Engineer: How does a small helical binder grip a surface that mixes greasy side chains with charged and polar ones? The target is translation initiation factor 1A from a Candidatus Bathyarchaeota archaeon.

Target sequence: MPKRRRKHEEKEINIEDGDLFGLILRLLGGSWIEVYCSDNKVRKVRIPRSKRSVRVHENDIIIIRPWYGIDEDRADLKDKLTPRNIRNLLQTEHREAIIKILTDELKEIYGIEE

Starting minibinder: SDEEVVEALIEEIRAGEGEELKRAVQAEAGFDVSVDNVPQVELLFRHHLRRVVRAYRRALEARRRQ

Co-folded model of the target and the binder:
């Protein structure tokens, strides 16, 4: 099976130490979003120039990287997770971090029991 | 309904006498109690209705217990 498909929507997800998951709570304008993160913090998250093509909406699940050593109440957007990405991550050590931030509706969509 | 319960809780928090209740609900729901921005708390609660209702019930039971 090819490691990478040619469609834009099938990107390989890279999660590094210090990265967190987030639920977008609202768009703030000016390339800023307000995000509930898997470490229980709410942060202002920047969409960097390199990520301008990433369209985001309320309730999207994303990967963020806090501004360690600068202002840890802020972070950069690293990537947006597709439903397939989320289903895959729920089968890994990242399961509890993802479940922590999901809304009730998203838990129902992904079959998460309470 | 869960929405009605959460909206009532939010109104109590807005009234300015709900700080201890807000923190108790945050703790029971597993949210960061240091989040003091009331509009942020409201937004967070509205995205997690069932979790908040469950936490609210537990917080009330804990108070009645003494």
């Amino acid at each position: 099976m090819p490691k990478r498909r040619r469609k834009h929507e099938e990107k390989e997800i890279n999660i590094e130490d210090g990265d967190l998951f987030g639920l977008i709570l609202r768009l703030l304008g000016g390339s800023w979003i307000e995000v509930y993160c898997s470490d229980n913090k709410v942060r202002k998250v920047r969409i960097p120039r390199s990520k301008r093509s990433v369209r985001v909406h309320e309730n999207d699940i994303i990967i963020i990287r806090p501004w360690y050593g600068i202002d840890e109440d802020r972070a950069d957007l690293k990537d947006k997770l597709t439903p397939r990405n989320i289903r895959n991550l729920l089968q890994t050590e990242h399961r509890e971090a993802i479940i922590k931030i999901l809304t009730d509706e998203l838990k129902e969509i992904y079959g998460i029991e309470e | 309904s869960d929405e009605e319960v959460v909206e009532a809780l939010i109104e109590e928090i807005r009234a300015g006498e709900g700080e201890e209740l807000k923190r108790a609900v945050q703790a029971e729901a597993g949210f960061d109690v240091s989040v003091d921005n009331v509009p942020q708390v409201e937004l967070l609660f509205r995205h997690h209705l069932r979790r908040v209702v469950r936490a609210y019930r537990r917080a009330l039971e804990a108070r009645r217990r003494q």

Analyst: It must cover exposed carbon without stranding polar groups that lose their water. Every structure and binding change here is a computed prediction, unconfirmed by measurement.

Engineer: Should D32->E + L43->F + L44->V go into affinity maturation? Binder loop residue D32 rests on target N40; in helix 3, L43 touches target L25 and R26, and L44 target Y36.

Analyst: No; it seems to undermine predicted binding severely. No reliable pose emerges, so the blame cannot be assigned.

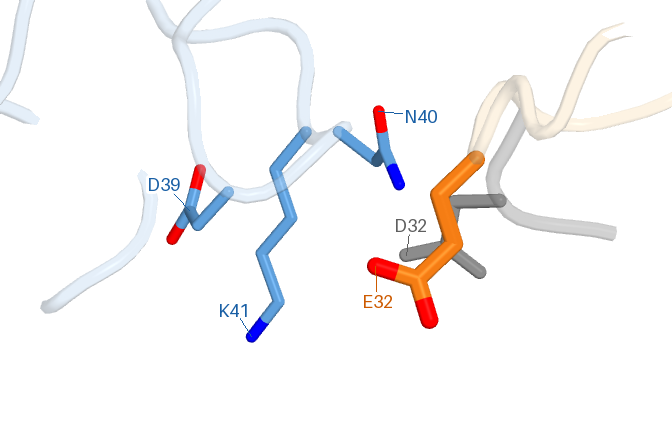
D32->E near target D39, N40 and K41, with the old side chain gray, the new orange and target residues blue. Dashes in these pictures mark polar contacts in a single prediction; some don't hold up in repeat predictions, and the text doesn't count them.

Engineer: Is Q40->N + L44->F + H47->K worth synthesizing for tighter binding? In helix 3, Q40 hydrogen-bonds to target E34, L44 meets Y36, and H47 touches L25 and T103 while hydrogen-bonding to E58 and N59.

Analyst: No, it is predicted to bind worse. Its placement is uncertain; shorter asparagine might miss E34, but no mutation is isolated.

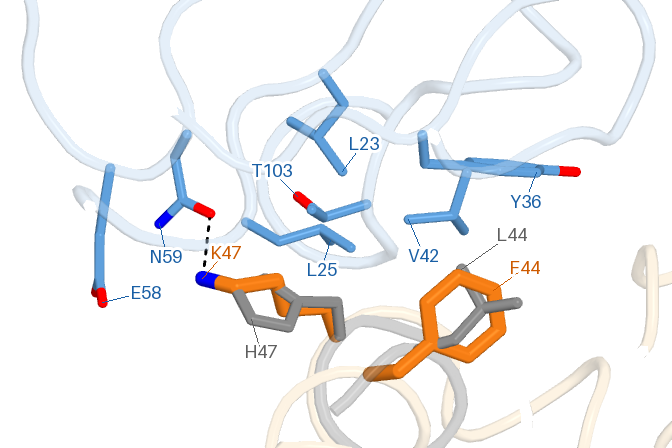
H47->K and L44->F near target L25, Y36 and E58.

Engineer: Evaluate G30->F + R51->W. The backbone of loop residue G30 hydrogen-bonds to target N40; R51, in helix 4, bonds to target Y36 and the K100 backbone.

Analyst: It is expected to underperform the working design badly, with no dependable pose. Perhaps the loop needs glycine's flexibility, or tryptophan cannot replace arginine's bonds.

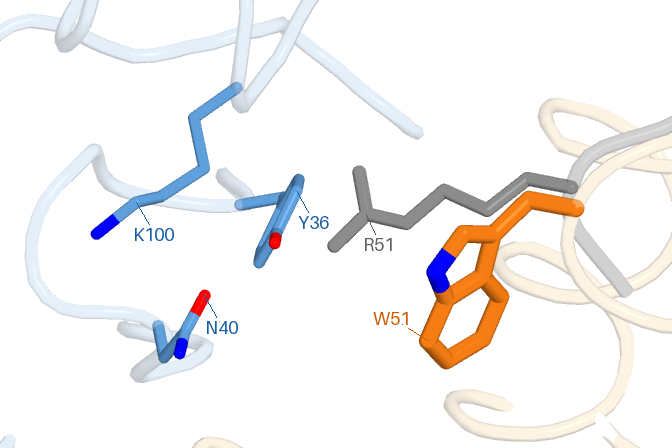
R51->W, overlaid on the earlier pose, near target Y36 and K100.

Engineer: Should L43->W go in? That leucine lies against target L25 and R26.

Analyst: No; modelled binding weakens. The docking is unclear, though the large indole may simply not fit.

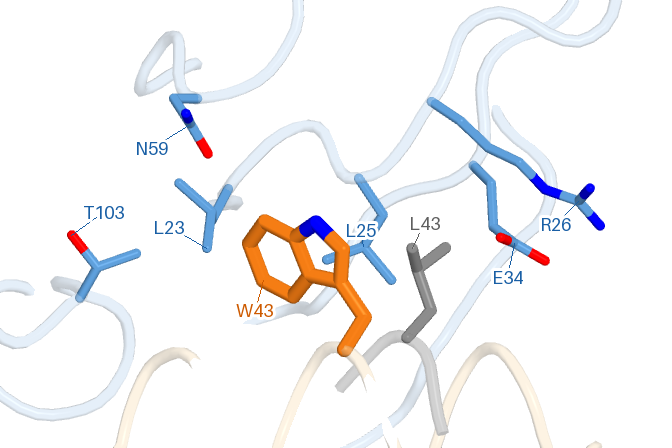
L43->W near target L25 and R26.

Engineer: Is L43->E + R51->N worth making? This swaps that same leucine and the arginine reaching target Y36 and K100.

Analyst: No, it is predicted to bind far worse, without a settled pose. Charge beside L25 could be costly, and asparagine may be too short.

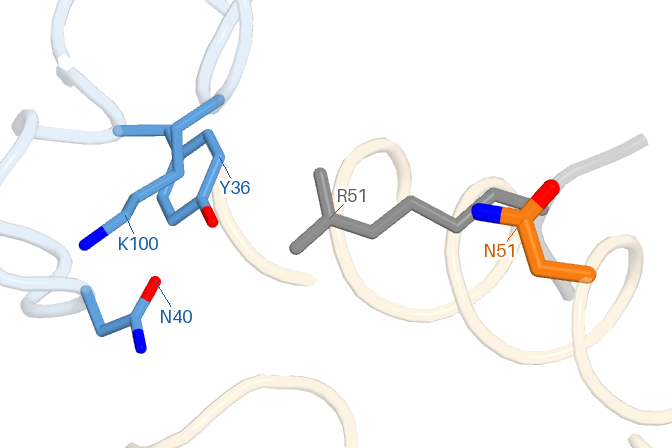
R51->N, overlaid on the earlier pose, near target Y36 and K100.

Engineer: How does E7->D + H47->K compare? E7, in helix 1, has no lasting target contact; H47 meets target L25, T103, E58 and N59.

Analyst: It is expected to outperform the working design and replaces it. K47 keeps those partners, adding a salt bridge to E58 and a backbone bond to D104, which binder R50 now also leans on. D7 stays clear. Charge pairing may help, though both mutations arrive together.

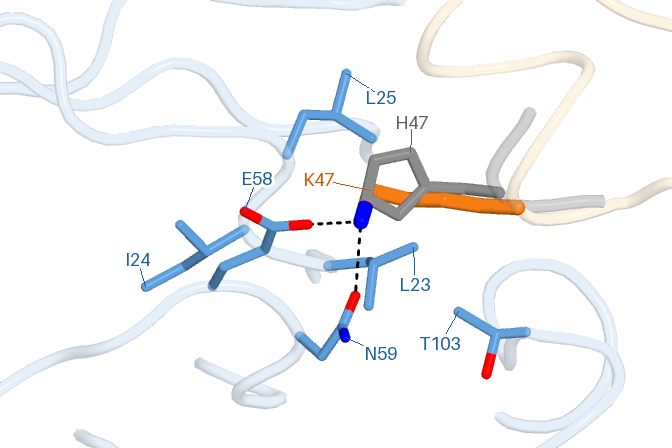
H47->K near target L25, E58 and N59.

Engineer: Should K47->R + R50->E go in? K47 pairs with target E58; R50, in helix 4, holds target D104 through packing and a backbone bond.

Analyst: No; predicted binding falls sharply and the pose is unresolved. Glutamate near acidic D104 may be repelled, but arginine could also contribute.

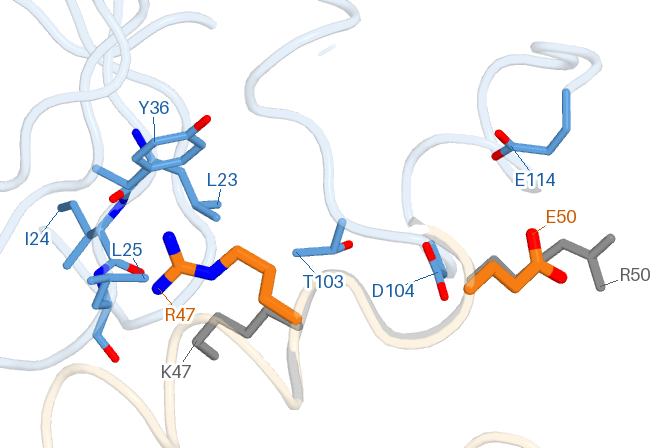
K47->R and R50->E, overlaid on the earlier pose, near target T103 and D104.

Engineer: Is K47->H alone worth synthesizing? It reverts the lysine bonded to target E58, N59 and D104.

Analyst: No, it is expected to bind worse. Histidine hydrogen-bonds to E58 and N59 but loses the salt bridge and D104 backbone bond. That suggests lysine drove the earlier gain, through either interaction.

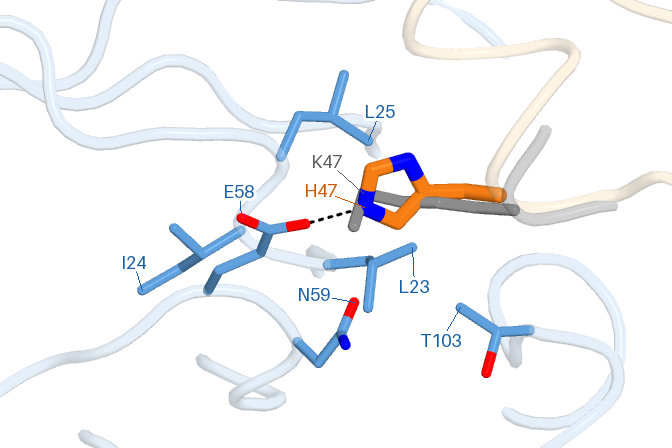
K47->H near target L25, E58 and N59.

Engineer: Evaluate H48->Y. Binder H48, in the loop before helix 4, touches target Y36 and hydrogen-bonds to the I101 and L102 backbones.

Analyst: It is predicted to outperform the working design and is kept. Tyrosine covers Y36, I101, L102 and T103, retaining the I101 bond. Binder L44 gains target L25 and V42, though K47 loses its D104 bond. The larger ring probably fills this patch better.

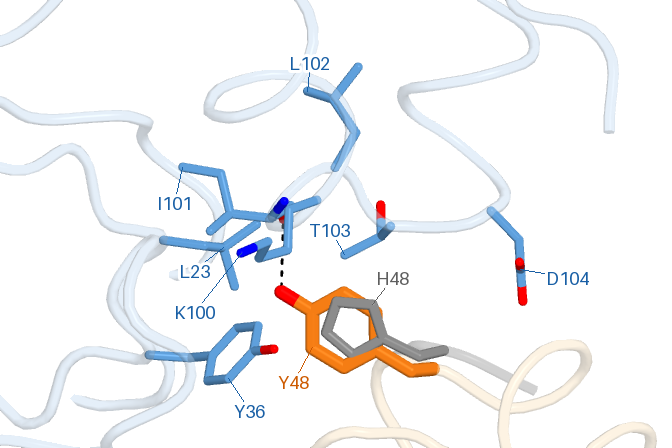
H48->Y near target Y36, I101, L102 and T103.

Engineer: Should F31->L go in? This loop phenylalanine sits on target Y36.

Analyst: No; it seems to undermine modelled binding. Leucine still touches Y36, but the loop's contacts shift: G30 and D32 lose backbone bonds to target N40, while D32 bonds to it differently and V33 gains Y36 and N40. The ring may hold the loop in register.

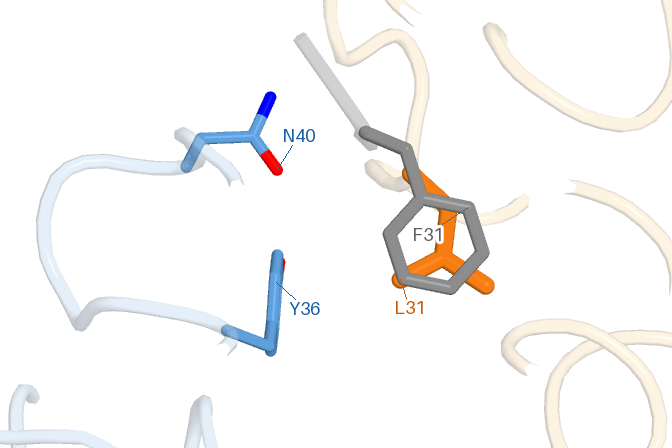
F31->L near target Y36 and N40.

Engineer: Is A24->R + K47->V worth making? A24, in helix 2, has no persistent target contact; K47 meets target L25, E58 and N59.

Analyst: No, predicted binding is much worse, with no trustworthy pose. Branched valine may suit the helix poorly, or arginine may disturb the fold.

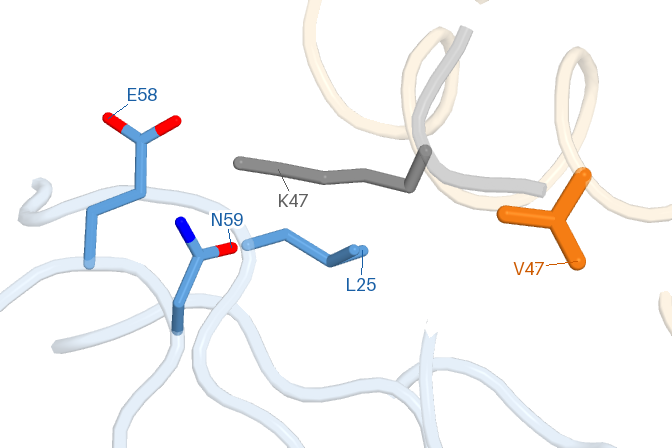
K47->V, overlaid on the earlier pose, near target L25, E58 and N59.

Engineer: How does G30->L + Y48->V compare? G30 bonds to target N40; Y48 covers target Y36 and I101 through T103.

Analyst: It is expected to fall far below the working design. Its placement is uncertain, but valine may underfill the patch and leucine may strain the loop.

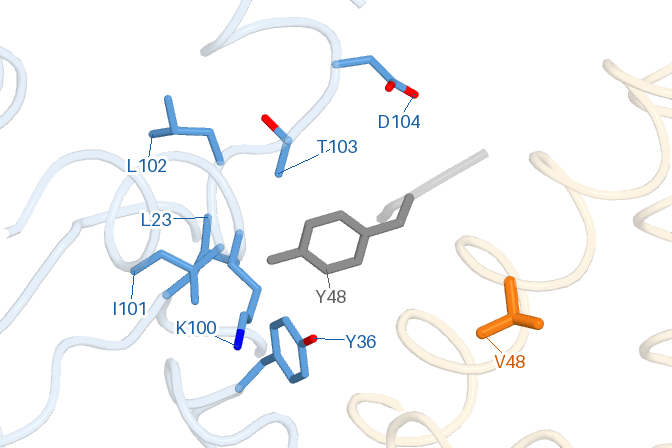
Y48->V, overlaid on the earlier pose, near target Y36 and I101.

Engineer: Should Q26->L + Y48->F + L49->G go in? Binder Q26, in helix 2, makes no steady contact; Y48 covers that patch and bonds to target I101; L49, starting helix 4, grazes target D104.

Analyst: Yes; predicted binding improves, and all carry forward. F48 loses the hydrogen bond but adds target L23, suggesting the ring matters more than the hydroxyl. G49 and K47 make backbone bonds to D104, while binder L26 stays clear. No single mutation can take credit.

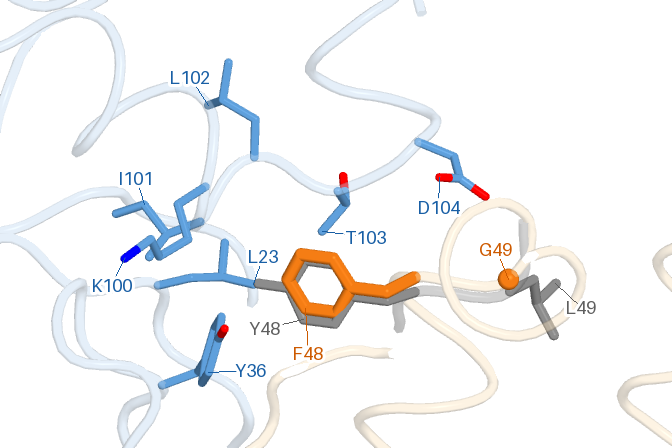
Y48->F and L49->G near target L23, Y36 and D104.

Engineer: Is L43->N + K47->H + F48->I worth synthesizing? L43 touches target R26, K47 bonds to E58, N59 and D104, and F48 spans L23, Y36 and I101 through T103.

Analyst: No, it is predicted to bind far worse. N43 touches L25 and hydrogen-bonds to E34, but H47 loses the salt bridge and the N59 and D104 bonds. I48 keeps only Y36, and binder L44 leaves L25. The thinner packing plausibly contributes.

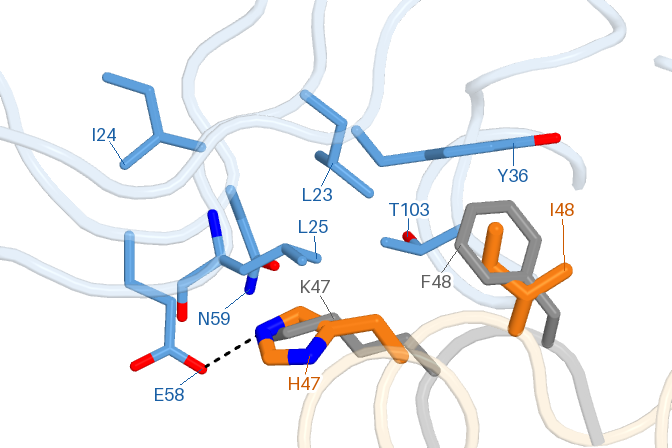
K47->H and F48->I near target L23, Y36 and E58.

Engineer: Evaluate I13->L + K47->A. I13, in helix 1, has no regular target contact; K47 touches target L25 and T103 and bonds to E58, N59 and D104.

Analyst: It is expected to outperform the working design and takes its place. A47 keeps only T103 and the D104 backbone bond; L13 stays off the interface. The salt bridge therefore looks dispensable here. The contacts don't explain the gain, which could come from either mutation.

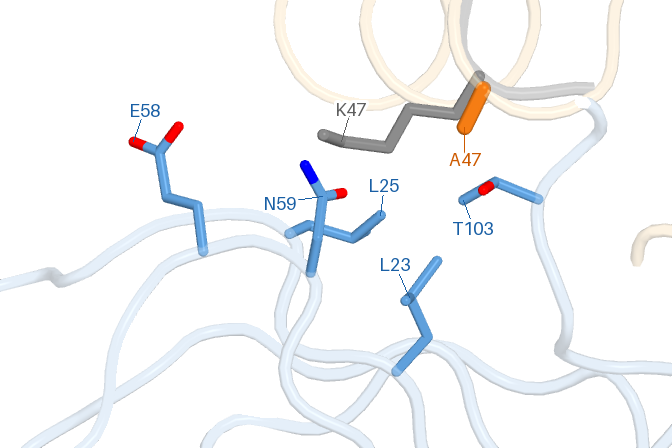
K47->A near target L25, E58 and T103.

Engineer: Should A47->H + F48->H + G49->L go in? A47 touches target T103, A47 and G49 bond to D104 through their backbones, and F48 covers the patch around Y36.

Analyst: No; modelled binding weakens. H47 and L49 preserve those contacts, but H48 packs only against Y36, with a hydrogen bond to the L102 backbone. Lost nonpolar coverage is a plausible cause, though not isolated.

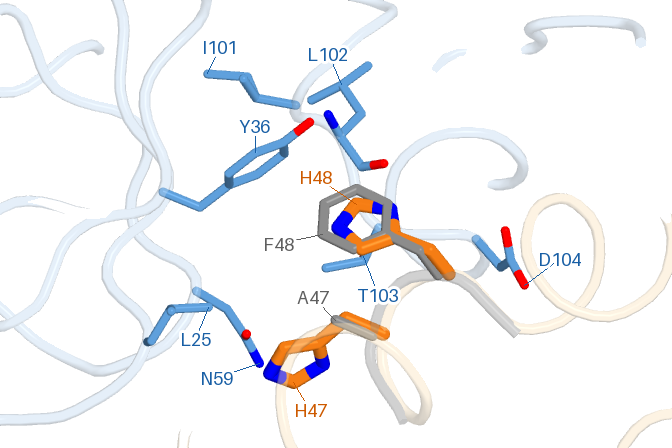
F48->H and A47->H near target Y36, L102 and T103.

Engineer: Which design comes out best, and what does this target want?

Analyst: The best carries E7->D + I13->L + Q26->L + H47->A + H48->F + L49->G. It has a confidently modelled interface and is predicted to bind far better than the start.

Final sequence: SDEEVVDALIEELRAGEGEELKRAVLAEAGFDVSVDNVPQVELLFRAFGRRVVRAYRRALEARRRQ

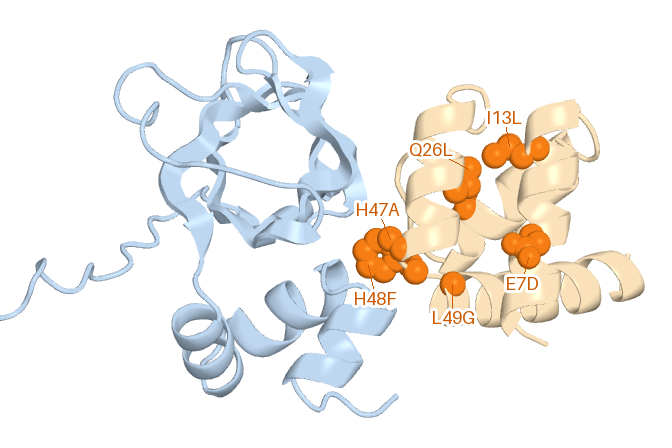
The final complex, with target pale blue, binder pale orange and mutated side chains as orange spheres.

Analyst: The predictions favor phenylalanine or tyrosine at binder position 48, covering target Y36 and I101 through T103. F31, L43 and L44 supply further packing around target Y36 and L25. Alanine or lysine suits 47, and the backbones of A47, G49 and R50 engage target D104.

Around that core, they favor keeping G30 and D32 against target N40, Q40 bonding to E34, and R51 reaching Y36 and K100. Binder R50 and R54 pair with acidic target E108 and E114.

They disfavor tryptophan at 43, leucine at 31 and histidine at 47 or 48. Bulk at 30, polar residues at 43, aliphatic residues at 48, glutamate at 50 and replacing R51 also look risky, though that evidence comes only from combined mutations.